# Designing a Minibinder Against Head Decoration Protein

The binder in this study covered a patch of strands and adjoining loops on head decoration protein. Leucine, isoleucine and tyrosine side chains gave the patch a partly hydrophobic character, a histidine and a glutamine offered hydrogen bonds, and a lysine and an arginine supplied positive charge. All structures and outcomes described here were predicted by a model, and none was measured.

Target sequence: MPVHVEPKNLRDVLLYEAQNGYSRSVMALNVTELGSVVNAAGDLIVPGGTAAEKKAVGVVVAKGTVVDAHAIVLQKGLVFPDGITDVQKAAALADLKAIGVKVR

Starting binder, a helical protein of 81 residues: SELLEEAREDAFDFIKDLPGVSDSEITAAWNLVEPIIETLENELYKEAGGHSEDAENRILARLTQAATNRMMAAIKQIQSQ

This is the structural model for those sequences.
């Protein structure tokens, strides 16, 4: 009885994006996993870090590419740093909502 | 409905970021578009057979896309008069 695990794909992360690339920005990224919640440095957010390190500015959807506007993402597809607390995760989700990236 | 209202808000937020679109044009466009989106919502719920979280997410994505696309088309038509 084989176990078949599908690779993570974009539909696991991105529910909706606006037409014509309005939701996407090119960004220098130090992480590649789809759904990674990144700060302006292109790293996974660092919840215990500085204000800039904590601040979510986008969600990785392709190489060098994030959604950062007019998008809906799935929470279960998002990648957060190990050990993030529920309070810290909620703060990151609020950062995303504030820029127009809704989380379902 | 909650999903229809959410799709409207998403579409309005997008349209309001575009240059050269007035609030009156947005309102006029929505009056034309809303019945179409409401009909689509009803049909999508029938197809899904229920209100699971996964179904509502997929329906929301469909409604938001349709609302945004139809709003852009309606605004273009209004502005060309």
């Amino acid at each position: 009885m084989p176990v078949h695990v599908e690779p993570k794909n974009l539909r696991d992360v991105l529910l909706y994006e606006a037409q014509n690339g309005y939701s996407r920005s090119v960004m220098a990224l130090n992480v590649t996993e789809l759904g990674s919640v990144v700060n302006a440095a292109g790293d996974l957010i660092v919840p215990g870090g500085t204000a800039a390190e904590k601040k979510a500015v986008g969600v990785v959807v392709a190489k060098g590419t994030v959604v950062d506007a007019h998008a809906i993402v799935l929470q279960k597809g998002l990648v957060f740093p190990d050990g993030i607390t529920d309070v810290q995760k909620a703060a990151a989700l609020a950062d995303l909502k504030a820029i127009g990236v809704k989380v379902r | 409905s909650e999903l229809l209202e959410e799709a409207r808000e998403d579409a309005f937020d997008f349209i309001k970021d575009l240059p050269g679109v007035s609030d009156s044009e947005i309102t006029a466009a929505w009056n034309l578009v809303e019945p179409i989106i409401e009909t689509l919502e009803n049909e999508l719920y029938k197809e899904a057979g229920g209100h699971s979280e996964d179904a509502e997410n997929r329906i929301l994505a469909r409604l938001t896309q349709a609302a945004t696309n139809r709003m852009m088309a309606a605004i273009k038509q209004i502005q060309s008069q």

The binder met the target mainly through helices 1 and 3. On helix 1, E6 formed salt bridges with target K102 and R104, D10 also paired with K102, and F14 lay against target A18, Y22 and H70. Helix 3 covered target L15, Y16 and I72 and made hydrogen bonds to Q19 and R104. Each new design was built from, and compared with, the best one so far, called the working design.

## Design 1: F14->T

The mutation F14->T scored far below the starting design. The binder's phenylalanine had rested against target A18, Y22 and H70, and with threonine there the model could not place the binder reliably. A small, polar side chain probably could not replace the broad face that a ring presented to tyrosine and histidine. F14 was retained.

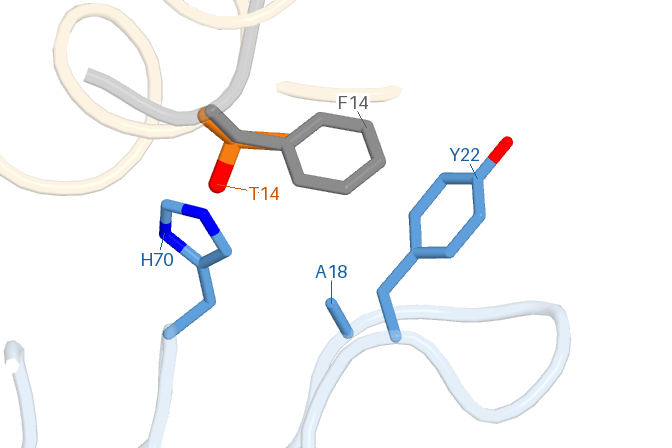
F14->T beside target A18, Y22 and H70, with the old side chain in gray, the new one in orange and target residues in blue. Dashes in these pictures mark polar contacts in a single prediction; the description keeps to bonds found in a majority of the models.

## Design 2: L18->N + E56->Y

With L18->N + E56->Y, the binder was much less likely to bind, by the model, and the pair was discarded. Binder L18, in a loop, had leaned on target Y22, while E56 on helix 3 had only grazed target R104. The variant had no dependable docked position. Losing the hydrophobic contact with Y22 was a plausible cause, but the effects of the two mutations could not be separated.

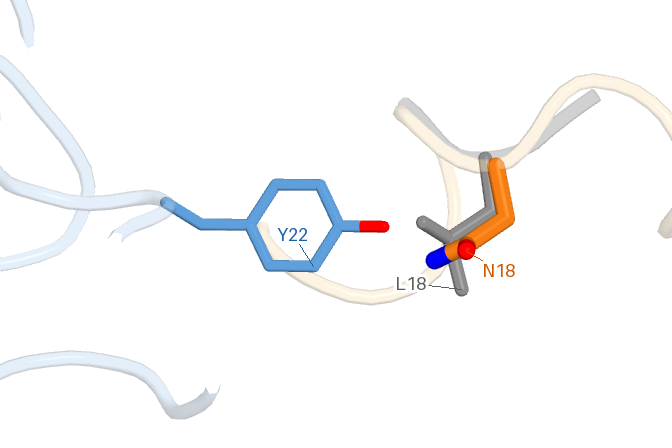
L18->N near target Y22, with the variant superimposed on the earlier design's pose.

## Design 3: E6->L + D17->L

E6->L + D17->L, both on helix 1, was expected to reduce affinity sharply. Binder E6 had paired with target K102 and R104, and binder D17 had hydrogen-bonded to target H70. Leucine could supply neither interaction, and no convincing complex emerged. Either loss might have been responsible, and the starting sequence remained the working design.

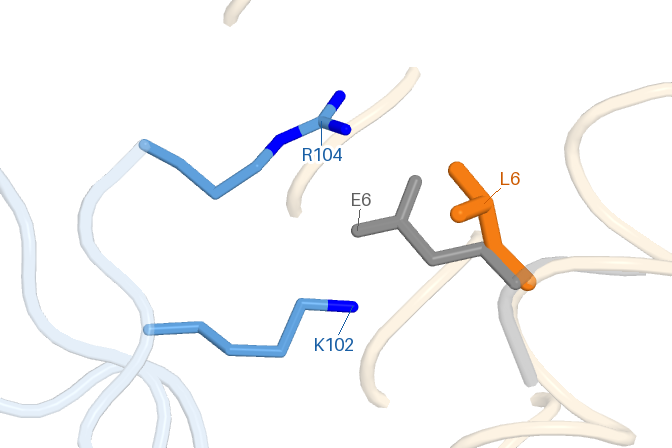
E6->L near target K102 and R104, with the variant superimposed on the earlier design's pose.

## Design 4: D10->F

D10->F scored above the starting design. The aspartate on helix 1 had formed a salt bridge with target K102. Phenylalanine still lay against that lysine and also reached target Y16, H70, A71 and I72. Elsewhere, binder D13 took up a salt bridge with K102, while binder E6 lost hold of that residue and N69 lost its hydrogen bond to target Q19.

Covering this partly hydrophobic site with a ring was apparently worth more than the polar contacts given up. The variant became the working design.

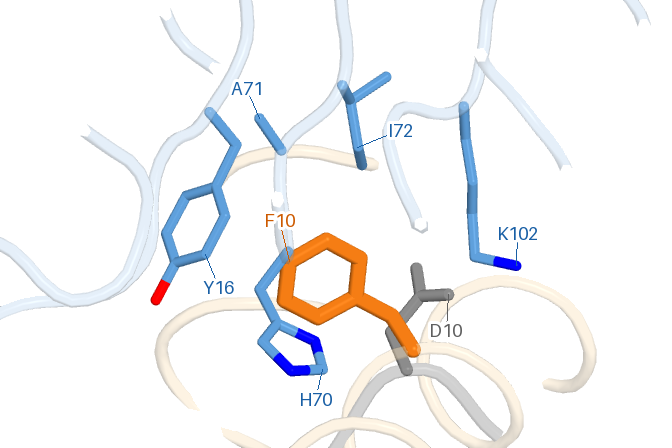
D10->F among target Y16, H70, A71, I72 and K102.

## Design 5: I15->F + T39->R

The model rated I15->F + T39->R more likely to bind than the working design, and both mutations were carried forward. Neither position 15 on helix 1 nor position 39 on helix 2 made lasting contact with the target, before or after. Binder E56 gained a salt bridge with target R104, and binder N69 recovered its hydrogen bond to target Q19. The helices may have settled differently, but the contacts did not show why the design improved or which mutation mattered.

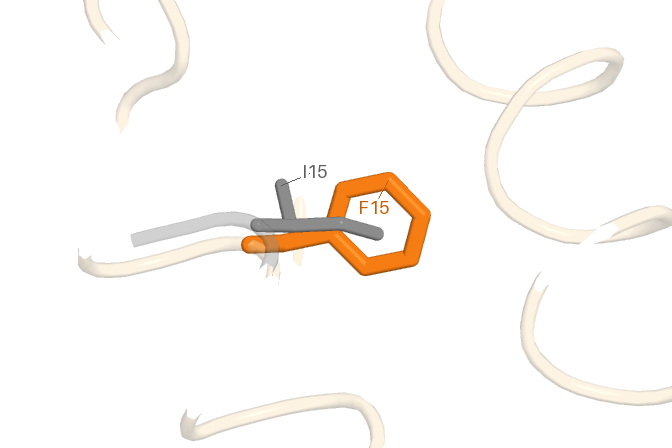
I15->F on the binder, with no target residue near enough to be drawn.

## Design 6: T68->D

T68->D was expected to enhance affinity. Threonine on helix 3 had only brushed target Y16, whereas aspartate hydrogen-bonded to both Y16 and H70 and sat against the histidine. A carboxylate could accept hydrogen bonds from the tyrosine hydroxyl and the histidine ring, which probably explained the gain.

Binder E6 also returned to target K102 in place of D13, and binder T64 reached target I72. Binder D17 gave up its bond to H70, and F14 drew away from target A18. The working design now carried F10, F15, R39 and D68.

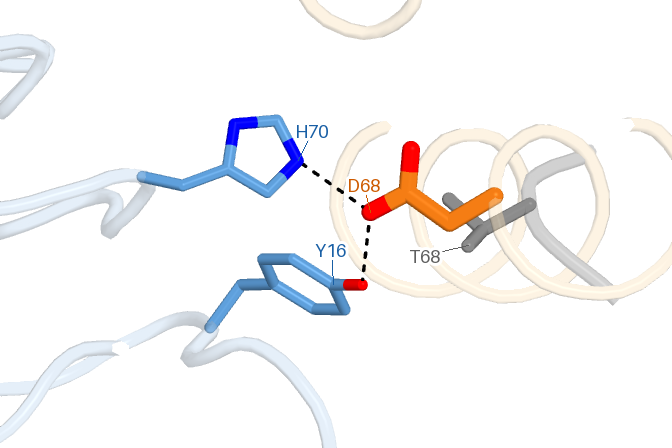
T68->D beside target Y16 and H70.

## Design 7: F10->W

F10->W scored far below the working design and was rejected. At this stage, binder F10 lay against target H70, A71, I72 and K102. Tryptophan lost A71 but added target Y16 and A18, along with a hydrogen bond to the backbone of H70.

Around it, binder D68 lost its hydrogen bond to H70 and E6 parted from K102, although binder D13, F14 and D17 regained earlier contacts. The larger ring may have disturbed more valuable interactions nearby, so that its own added contacts were a poor guide to the whole interface.

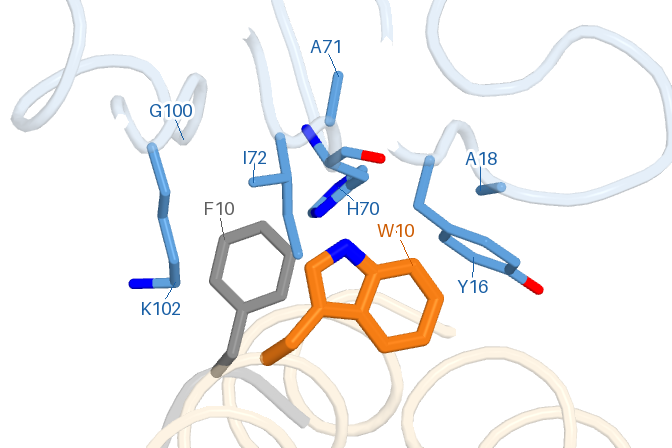
F10->W among target Y16, A18, H70, A71, I72, G100 and K102.

## Design 8: N57->V

A large reduction in affinity was predicted for N57->V. Asparagine on helix 3 had rested on target L15 while hydrogen-bonding to target R104. Valine made only glancing contact with target L15, L74 and R104. Its side chain could not accept a hydrogen bond and seemed to offer no useful packing in exchange, so N57 stayed.

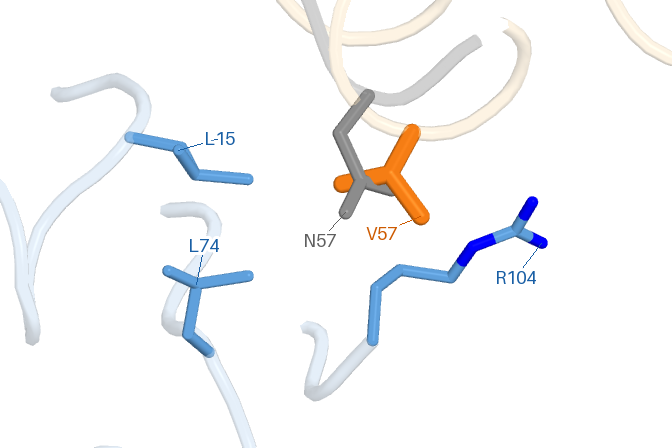
N57->V near target L15, L74 and R104.

## Design 9: N57->E + A61->M

N57->E + A61->M left the binder far less likely to bind, by the model, and neither mutation was kept. Despite its negative charge, glutamate formed no salt bridge and merely skimmed target L15, L74, K76 and R104. Methionine, a turn further along helix 3, kept alanine's contact with target L15 and added Y16. Binder L60 lost target I72, while binder E6 gained packing against R104.

The missing asparagine hydrogen bond, the extra bulk at position 61, or both could have accounted for the drop.

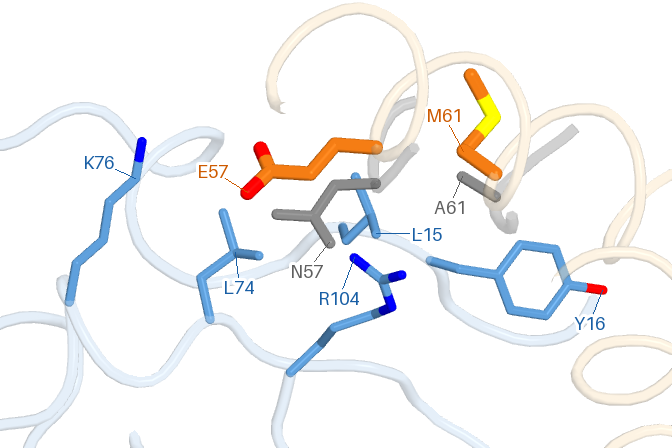
N57->E + A61->M near target L15, Y16, L74, K76 and R104.

## Design 10: F10->A

F10->A was expected to reduce affinity greatly. Where the ring had covered target H70, A71, I72 and K102, alanine scarcely reached H70. Binder E6 and T64 also lost packing against target K102 and I72, respectively, and a salt bridge from binder E56 to target R104 did not compensate. Together with the aspartate and tryptophan results, this suggested a site suited to a hydrophobic side chain of about phenylalanine's size. F10 was retained.

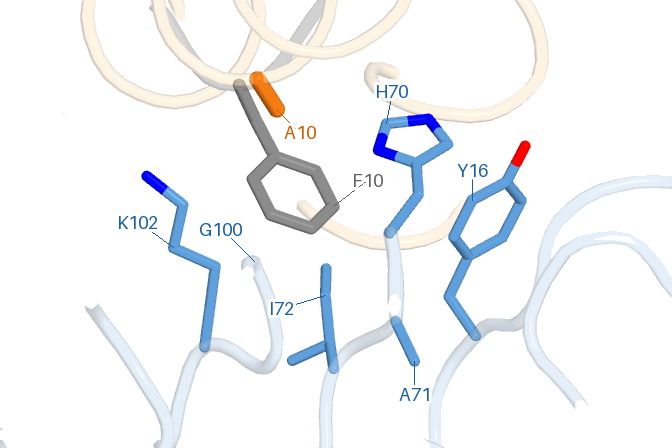
F10->A among target Y16, H70, A71, I72, G100 and K102.

## Design 11: F14->V

The design carrying F14->V scored far below the working design and was set aside. Valine kept contact with target H70 and picked up A18, but no longer reached Y22. Binder D17 and D68 gained contacts, while E6 lost target K102 and T64 lost target I72. Since both threonine and valine had fared poorly here, hydrophobicity alone seemed insufficient, and the ring's reach toward Y22 probably mattered.

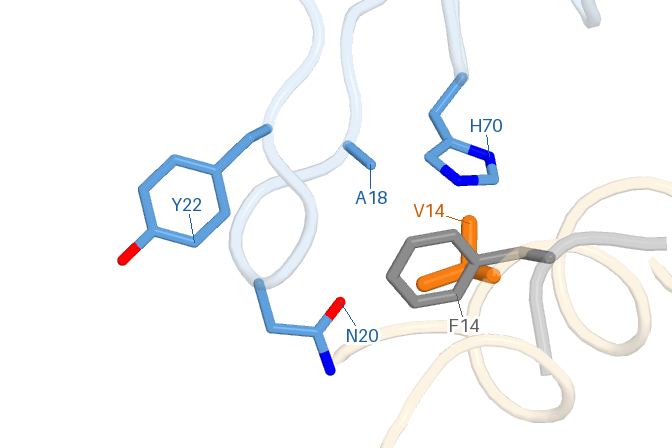
F14->V beside target A18, N20, Y22 and H70.

## Design 12: R39->N + D68->V

By the model, binding was much less likely after R39->N + D68->V, so the working design stood. Binder position 39 still had no stable contact with the target. Valine at 68 lost the hydrogen bonds to target Y16 and H70, keeping only a faint touch on Y16. Binder E6 let go of target K102, and D13, F14 and D17 resumed their earlier contacts. This near reversal of design 6 pointed to the loss of D68, although a contribution from R39->N could not be excluded.

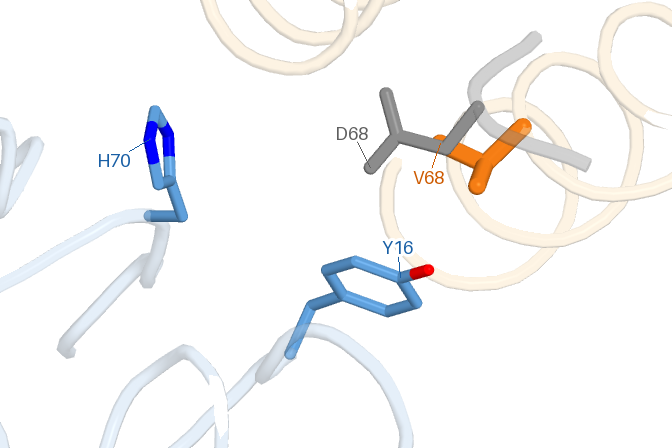
D68->V beside target Y16 and H70.

## Design 13: L3->N + A61->V

L3->N + A61->V scored far below the working design and was dropped. At position 3 on helix 1, leucine and asparagine alike only grazed target R104. Valine at 61 kept the contact with target L15 and added Y16. These contacts did not explain the result. A beta-branched residue may have fitted poorly in helix 3, or asparagine may have weakened helix 1.

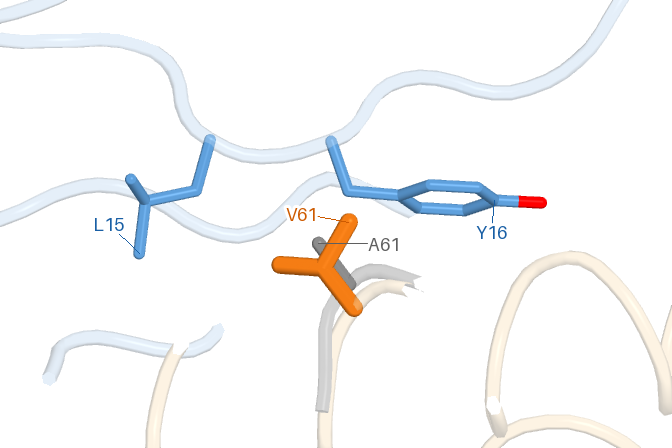
A61->V beside target L15 and Y16.

## Design 14: T64->L

T64->L was expected to reduce affinity, though less severely than the preceding pair. Leucine on helix 3 lay against target Y16 and I72, just as threonine had, and binder F10 gained contact with target G100. No lost interaction accounted for the decline, although the larger side chain may have fitted the space less comfortably. T64 was kept.

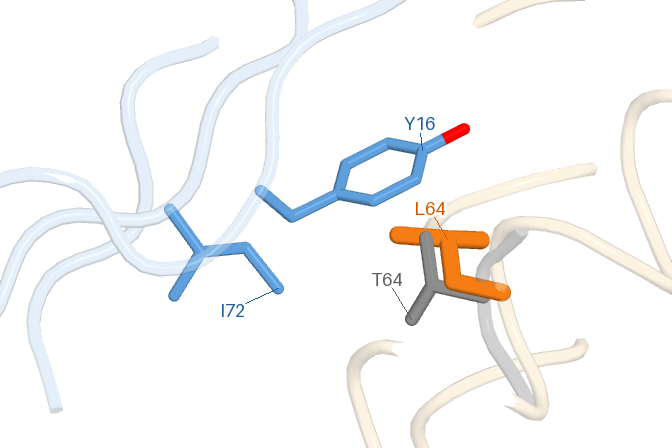
T64->L beside target Y16 and I72.

## Design 15: E6->Y

With E6->Y, the model found the binder far less likely to bind. Glutamate had formed salt bridges with target K102 and R104. Tyrosine gave these up and settled on target I72, which binder L60 no longer contacted. An aromatic ring had usefully replaced an acid at position 10, but one helical turn away the negative charge appeared to matter more. E6 remained in place.

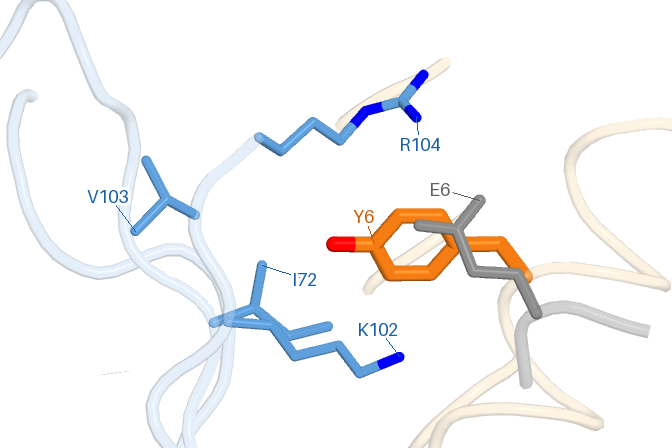
E6->Y near target I72, K102, V103 and R104.

## Design 16: A48->S

A48->S scored about level with the working design. Neither alanine nor serine at this helix 2 position made sustained contact with the target, consistent with a small change having little effect. The mutation was not carried forward.

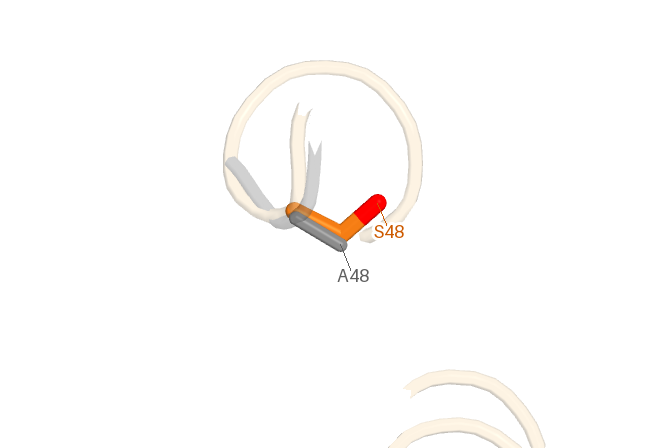
A48->S on the binder, with no target residue near enough to be drawn.

## The final design and the target's preferences

The best design overall was design 6, which carried D10->F + I15->F + T39->R + T68->D. It scored far above the starting design, and its interface was predicted with confidence.

Final binder: SELLEEAREFAFDFFKDLPGVSDSEITAAWNLVEPIIERLENELYKEAGGHSEDAENRILARLTQAADNRMMAAIKQIQSQ

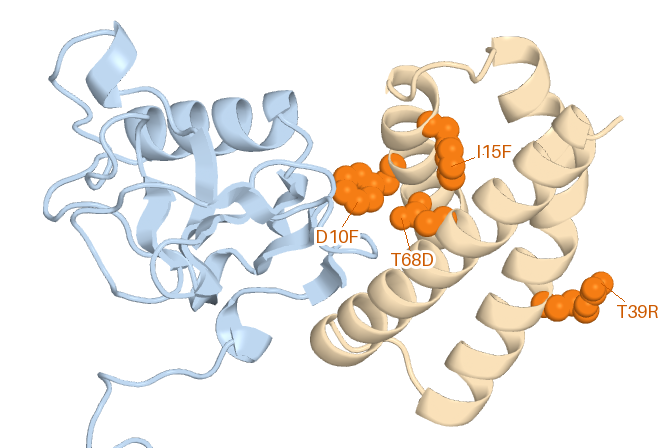
The whole final complex, with the target in pale blue, the binder in pale orange and side chains that differ from the start as orange spheres.

On helix 1, the predictions favored phenylalanine at position 10, against target H70, A71, I72 and K102, and at position 14, against target Y22 and H70. Beside these rings they favored glutamate at position 6, paired with target K102 and R104.

On helix 3, they favored well-placed hydrogen-bonding groups: asparagine at 57 for target R104 and aspartate at 68 for target Y16 and H70. Between them, the compact A61 lay on target L15, and T64 on target Y16 and I72. Binder L60, Q65 and N69 completed the interface but were never varied, while F15 and R39, away from it, were favored as a pair.

The predictions argued against small residues at 10 or 14, tryptophan at 10, tyrosine at 6, valine at 57 and leucine at 64. Larger residues at 61, glutamate at 57 and valine at 68 also looked unfavorable, though each was tested only alongside another mutation. Overall, the model preferred aromatic rings sized to their sites, flanked by side chains that met the target's charges and hydrogen-bond donors.